A tryptophan, set in a helix among polar and charged neighbours, was the bulkiest residue of the site examined on the STAS/SEC14 domain-containing protein of Chryseolinea soli. The site also took in hydrophobic strands and several loops, and the binder was a nanobody. However plausible, the structures and binding effects described here were computed, and none was measured.

Target sequence: MQLFFETDYIIISYDKANQVLVGKWKIAPTSAEFREGMNSLIAAMEHFKTGKILTDTTYLGTIHPNDQRWSATEWKQRATKVGYSKIAIIIPADVFTQMAVEDTINQLESPLLFAYFNNTEDAIDWIK

Starting nanobody: QVQLQESGGGLVQPGGSLRLSCSASGSLSEFFLAGWYRQALGKQRELVANILDDGSTDYIDSVKGRFTISRDNAKNMVYLQMNSLKPEDTAVYFCNAEKLRKKYLFLPISYWGQGTQVTVSS

Backbone model:
Amino acid sequence: MQLFFETDYIIISYDKANQVLVGKWKIAPTSAEFREGMNSLIAAMEHFKTGKILTDTTYLGTIHPNDQRWSATEWKQRATKVGYSKIAIIIPADVFTQMAVEDTINQLESPLLFAYFNNTEDAIDWIK
Amino acid sequence: QVQLQESGGGLVQPGGSLRLSCSASGSLSEFFLAGWYRQALGKQRELVANILDDGSTDYIDSVKGRFTISRDNAKNMVYLQMNSLKPEDTAVYFCNAEKLRKKYLFLPISYWGQGTQVTVSS
Repeated sequence: MQLFFETDYIIISYDKANQVLVGKWKIAPTSAEFREGMNSLIAAMEHFKTGKILTDTTYLGTIHPNDQRWSATEWKQRATKVGYSKIAIIIPADVFTQMAVEDTINQLESPLLFAYFNNTEDAIDWIK
Repeated sequence: QVQLQESGGGLVQPGGSLRLSCSASGSLSEFFLAGWYRQALGKQRELVANILDDGSTDYIDSVKGRFTISRDNAKNMVYLQMNSLKPEDTAVYFCNAEKLRKKYLFLPISYWGQGTQVTVSS
């Protein structure tokens, strides 16, 4: 694991063996901190020339609707230009259980592949 | 569960026009983002145009000035007017709509149609 970026709210490292960026949200960020961390993931993808992200969002908390909109539009457009292709997202177990029923049917062919996990081992196996 | 269904694809000569329609089985007003993507044979799916719930639009450079996206929430429809079509516009076009999640996630819930073929013959 090679450290790329660390603040009080996120750590971003590179797993060279699997060519995967590993992001861990350490605390619930403000909106500004969320966007800075997401933009640093773009910088890391460009630096290491990988489009694969594993992110641990266990402590991320609730994200403001404006930040969800920003991530789905501006962030996604910029990330795709530097090669963003695939994201594995680790979430709290109670959130994982709630989501398992609601999300599965309409994800047949997406230009951005994503999947949710309640543990790191399964996320690594899927993204590698 | 929302289902999206595209229509209006077909074969057209260069310089021609087509209008794609996307019908949503649920309320489109629940979606902050709707859009069109396309996938040419052997290529990755790429964004063509987005429209937000506030009416603002965004287009990739190669279609600006030729394509117009619109949405009609009352009819649960998203449209793509495609003018001045070129052979490189040949692709399967997919309707997309996204709505916000209520907690813990930064990725919206994304819905896709099955696609409609647009072919621009040389």

Residues were numbered sequentially along each chain, without an antibody numbering scheme. In the starting design, which served as the first lead, CDR3 residues L105, F106 and L107 lay against hydrophobic parts of the target. Binder R45, D53, E98 and R101 formed salt bridges with target E109, R69, K76 and D103, respectively.

## Y104S

The first mutant replaced a CDR3 tyrosine, which rested on target G61 and V95, with serine. Predicted affinity was essentially unchanged, and the starting design was kept. The serine only grazed target G61, T62 and I63, and binder R45 lost its salt bridge to target E109. Neither the ring nor that bridge appeared essential in this background.

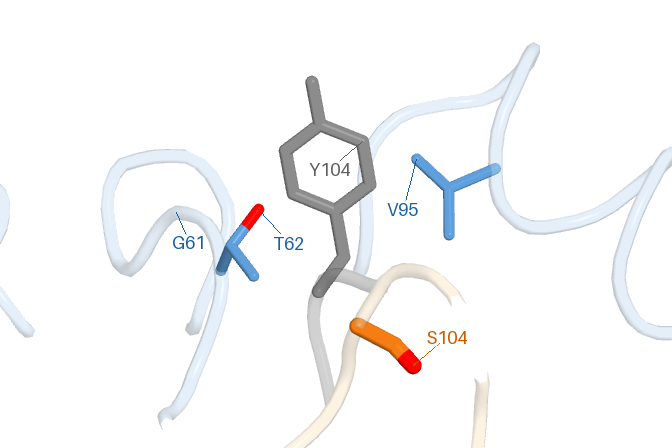
Y104S beside target G61, T62 and V95, with the old side chain in gray, the new one in orange and target residues in blue. Each close-up shows one of several predicted models, with close polar atoms joined by dashes; some don't hold up in repeat predictions, and the text doesn't count them.

## S110K

Binder S110, in CDR3, made glancing contact with target Q107 and was changed to lysine. The mutant scored below the current lead. The lysine lay against target F114 but brought its positive charge close to target K76. Repulsion probably outweighed a new hydrogen bond from binder Y37 to that same residue.

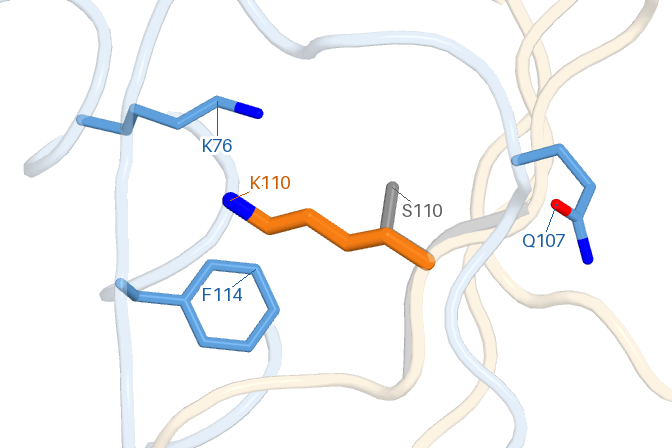
Binder S110K with target K76, Q107 and F114.

## P108E + S110Y

Glutamate replaced binder P108, which sat against target A72, and tyrosine replaced binder S110 near target Q107. A large predicted loss followed. The mutant could not be placed reliably, so its contacts were unknown. Removing the proline may have loosened CDR3, although the tyrosine could also have been responsible.

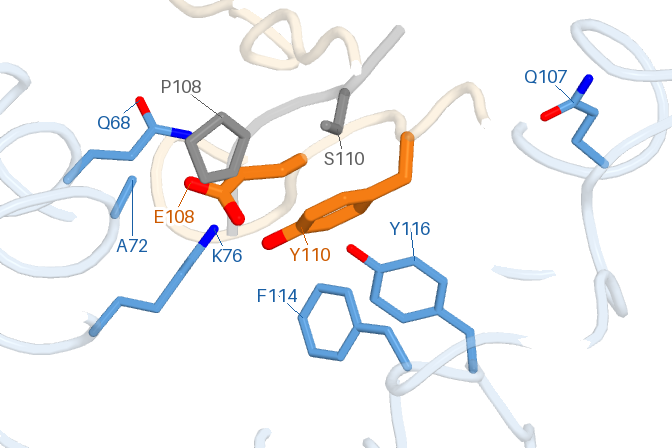
Binder P108E + S110Y with target Q68, A72, K76, Q107, F114 and Y116.

## L107K

Binder L107, which touched the target's strand residues I89 and F114, became lysine. Predicted affinity fell sharply, and the modelled complex was uncertain. The likely cost was that of bringing a charged group onto a hydrophobic surface, where it would shed water without gaining a partner.

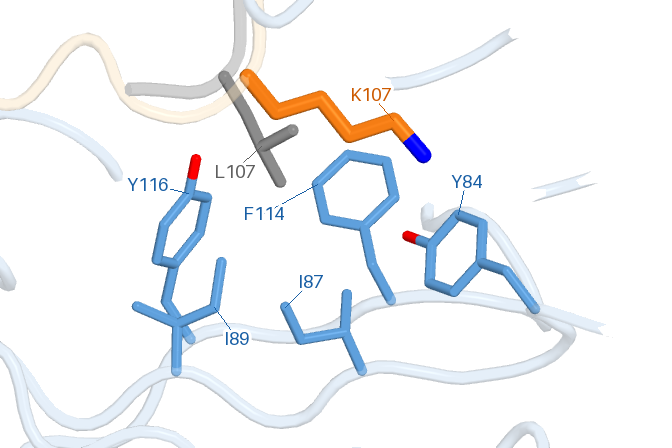
L107K with target Y84, I87, I89, F114 and Y116.

## Y104I

Isoleucine next took the place of binder Y104 over target G61 and V95. This mutant came out behind in the prediction. It kept those contacts and added target P92, while binder F106 left target T55 and the salt bridge from binder R45 disappeared. Since serine had been tolerated despite losing the same bridge, the β-branched side chain may have strained the loop.

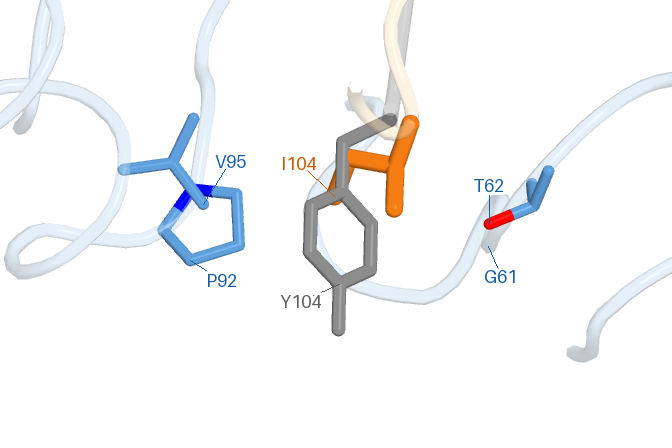
Y104I with target G61, T62, P92 and V95.

## L33A + Y104I

The same substitution of Y104 was paired with alanine at binder L33, a CDR1 residue that touched target T73. The pair was predicted to impair binding, and no dependable arrangement emerged. Because Y104I had been unfavourable alone, the effect of shortening L33 remained unresolved.

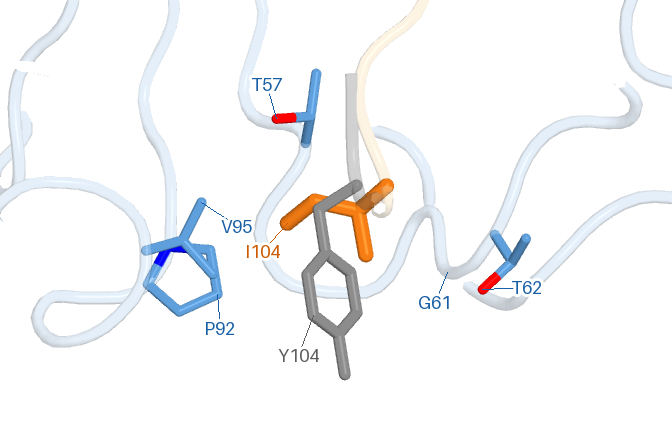
Y104I with target T57, G61, T62, P92 and V95.

## Y104I + L105P

Here Y104I was joined by proline at binder L105, which had leaned on target M99 and Y116. The mutant scored far below the current lead, and its position on the target was doubtful. The loss exceeded that of Y104I alone, suggesting further harm from the proline, which restricts the backbone and has little of leucine's reach.

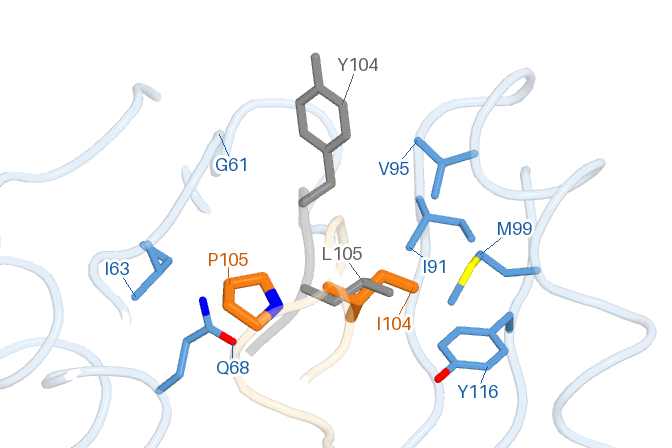
Y104I + L105P with target G61, I63, Q68, I91, V95, M99 and Y116.

## F32D + F106Y

Aspartate replaced binder F32 in CDR1, which touched target R69 and A72. Tyrosine replaced binder F106, which sat among target F34, M38, T55, T57 and I87. Together they were predicted to impair binding severely, leaving no trustworthy model of the contacts. A lost aromatic surface and a hydroxyl in a largely nonpolar pocket were both plausible causes.

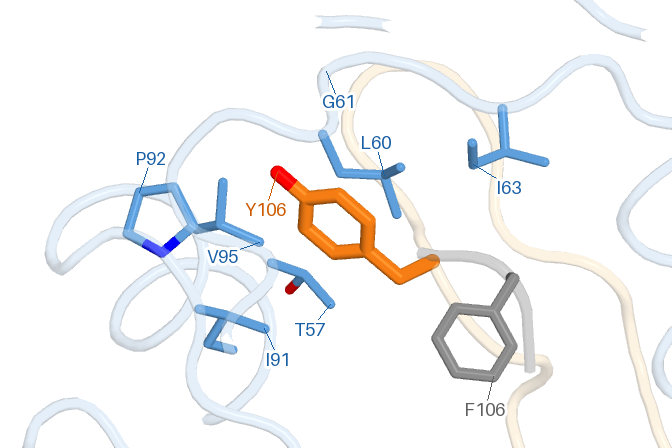
F106Y with target T57, L60, G61, I63, I91, P92 and V95.

## L52Y + K103Y

Tyrosines were introduced at binder L52 in CDR2, which brushed target R69 and T73, and binder K103 in CDR3, which brushed target T62 and Q98. The mutant came out far behind in the prediction, so the starting design remained the current lead. Its binding geometry was uncertain, and the faint original contacts did not explain so large an effect.

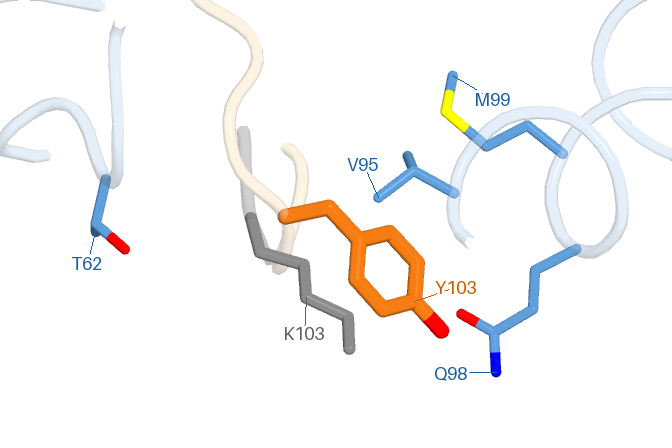
K103Y with target T62, V95, Q98 and M99.

## K103P + L107F

Binder K103, scarcely in contact with target T62 and Q98, became proline, while binder L107, on target I89 and F114, became phenylalanine. Predicted affinity rose markedly, and this mutant became the current lead.

The proline settled against target V95 and Q98. The phenylalanine kept the leucine's contacts and reached target S71, I87 and the helical tryptophan, W75, while its backbone hydrogen-bonded to target Q68 and Y116. Elsewhere, the binder's N-terminus engaged target E102 and binder Y37 bonded to target K76, although binder R101 lost its hydrogen bond to target Y116. The ring probably filled the hydrophobic space more fully, and the proline may have stiffened the loop, but their contributions were not separated.

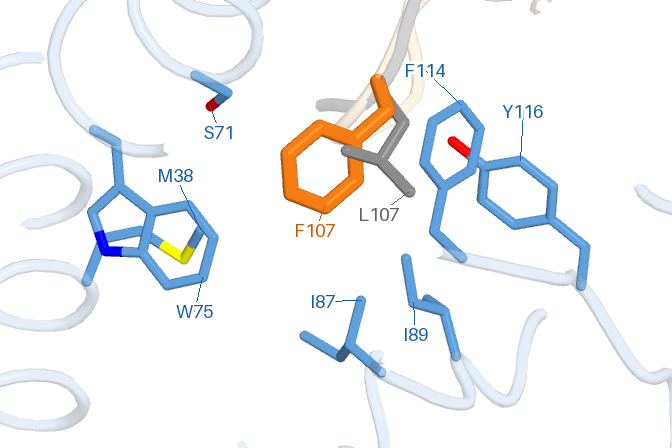
L107F with target M38, S71, W75, I87, I89, F114 and Y116.

## Y104I + F107L

In the current lead, binder Y104 touched target I63 and P65 and shared a backbone hydrogen bond with I63. It was changed to isoleucine, and binder F107, lying between target W75 and the strands, reverted to leucine. The result was a predicted loss. The isoleucine shifted to target V95 and lost the backbone bond, while the leucine gave up target Q68, S71, W75 and I87. This was consistent with a useful ring at position 107, though Y104I had already carried a cost alone.

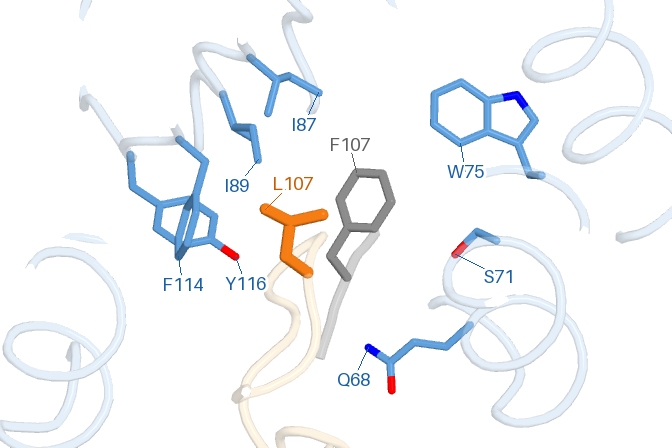
F107L with target Q68, S71, W75, I87, I89, F114 and Y116.

## I109K

Binder I109, in CDR3, lay against target D103 and was replaced with lysine. The mutant came out ahead in the prediction, and the substitution was carried forward. The lysine formed a salt bridge with target D103 and touched target Q107. Giving the aspartate a complementary charge probably outweighed the loss of the N-terminal contacts with target E102.

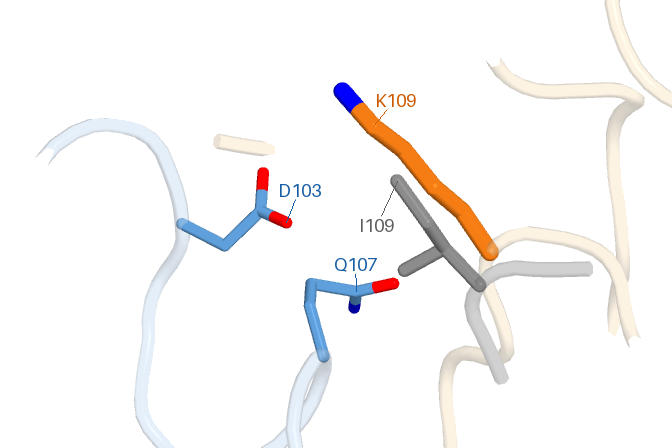
I109K with target D103 and Q107.

## L105R + F106T

Arginine replaced binder L105, which by then touched target I91, M99 and Y116. Threonine replaced binder F106, surrounded by target W25, F34, M38, T57, L60 and I89. The pair was predicted to improve binding, and the mutant became the current lead.

The arginine hydrogen-bonded to the side chain of target T57 and the backbones of T57 and G61, while lying along target V95, M99 and Y116. The smaller threonine retained target F34 and M38, and its backbone still bonded to target S71. It may have made room for the arginine to reach the target loop, but neither substitution was tested alone.

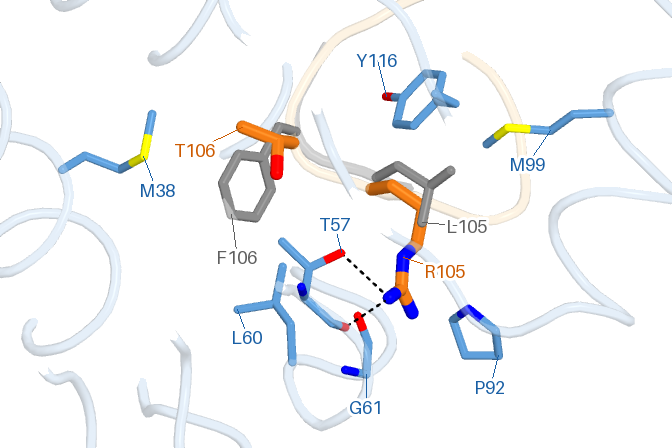
L105R + F106T with target M38, T57, L60, G61, P92, M99 and Y116.

## R105S

Binder R105, bonded to target T57 and G61, was shortened to serine. Predicted affinity dropped steeply, and arginine was retained. The serine kept the backbone bond to target Q68 and hydrogen-bonded to target Y116, but no longer reached target T57, G61, V95 or M99. Binder F107 also lost its bond to target Q68. With threonine next to it, position 105 apparently depended on arginine's length and hydrogen bonding.

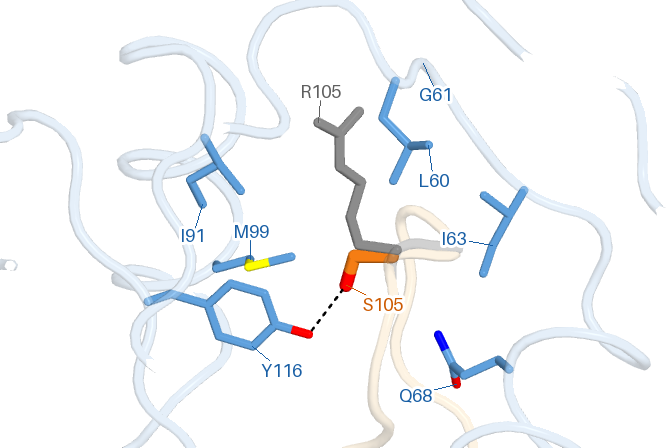
R105S with target L60, G61, I63, Q68, I91, M99 and Y116.

## R101L + K109Y

Binder R101, salt-bridged to target E102 and D103, became leucine, and binder K109, also paired with target D103, became tyrosine. The mutant scored far below the current lead. The leucine still touched target M99 and the tyrosine rested on target D103, but the salt bridges were gone. Leaving this acidic patch without countercharge was the likely cause, although the loss could not be divided between the substitutions.

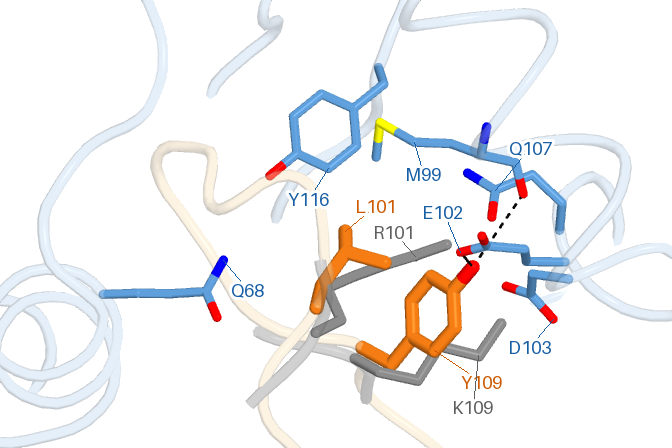
R101L + K109Y with target Q68, M99, E102, D103, Q107 and Y116.

## The resulting interface

The best design carried K103P + L105R + F106T + L107F + I109K, all in CDR3. It came out far ahead of the starting nanobody in the prediction, and its interface was modelled with confidence.

Final nanobody: QVQLQESGGGLVQPGGSLRLSCSASGSLSEFFLAGWYRQALGKQRELVANILDDGSTDYIDSVKGRFTISRDNAKNMVYLQMNSLKPEDTAVYFCNAEKLRKPYRTFPKSYWGQGTQVTVSS

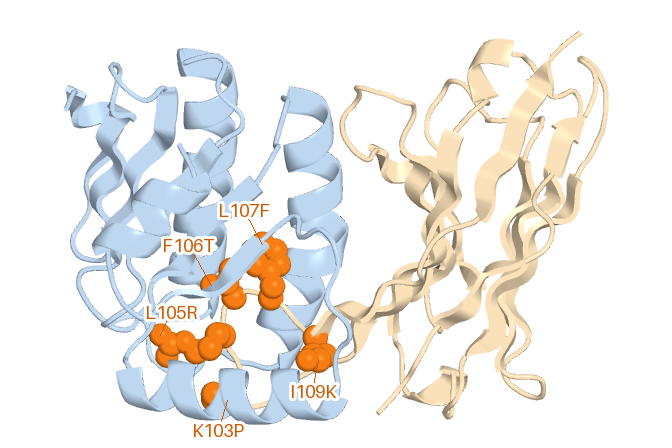
The whole final complex, with the target in pale blue, the binder in pale orange and side chains that differ from the start as orange spheres.

The predictions favoured a CDR3 that combined aromatic packing with well-placed positive charge. On the binder, this meant phenylalanine at 107 against target W75 and the strands, accompanied by proline at 103. It also meant arginine at 105 reaching target T57 and G61, accompanied by threonine at 106, and basic side chains at 101 and 109 facing the acidic patch of target E102 and D103. Around this core, binder F32 lay along the target helix, and binder D53 and E98 paired with target R69 and K76, though none was varied alone.

The predictions disfavoured lysine at binder position 107, on the hydrophobic strands, or at 110, near target K76. They also disfavoured isoleucine at 104 and serine at 105. On the evidence of paired substitutions only, they argued against proline at 105, replacing the proline at 108, and removing the positive charges at 101 and 109.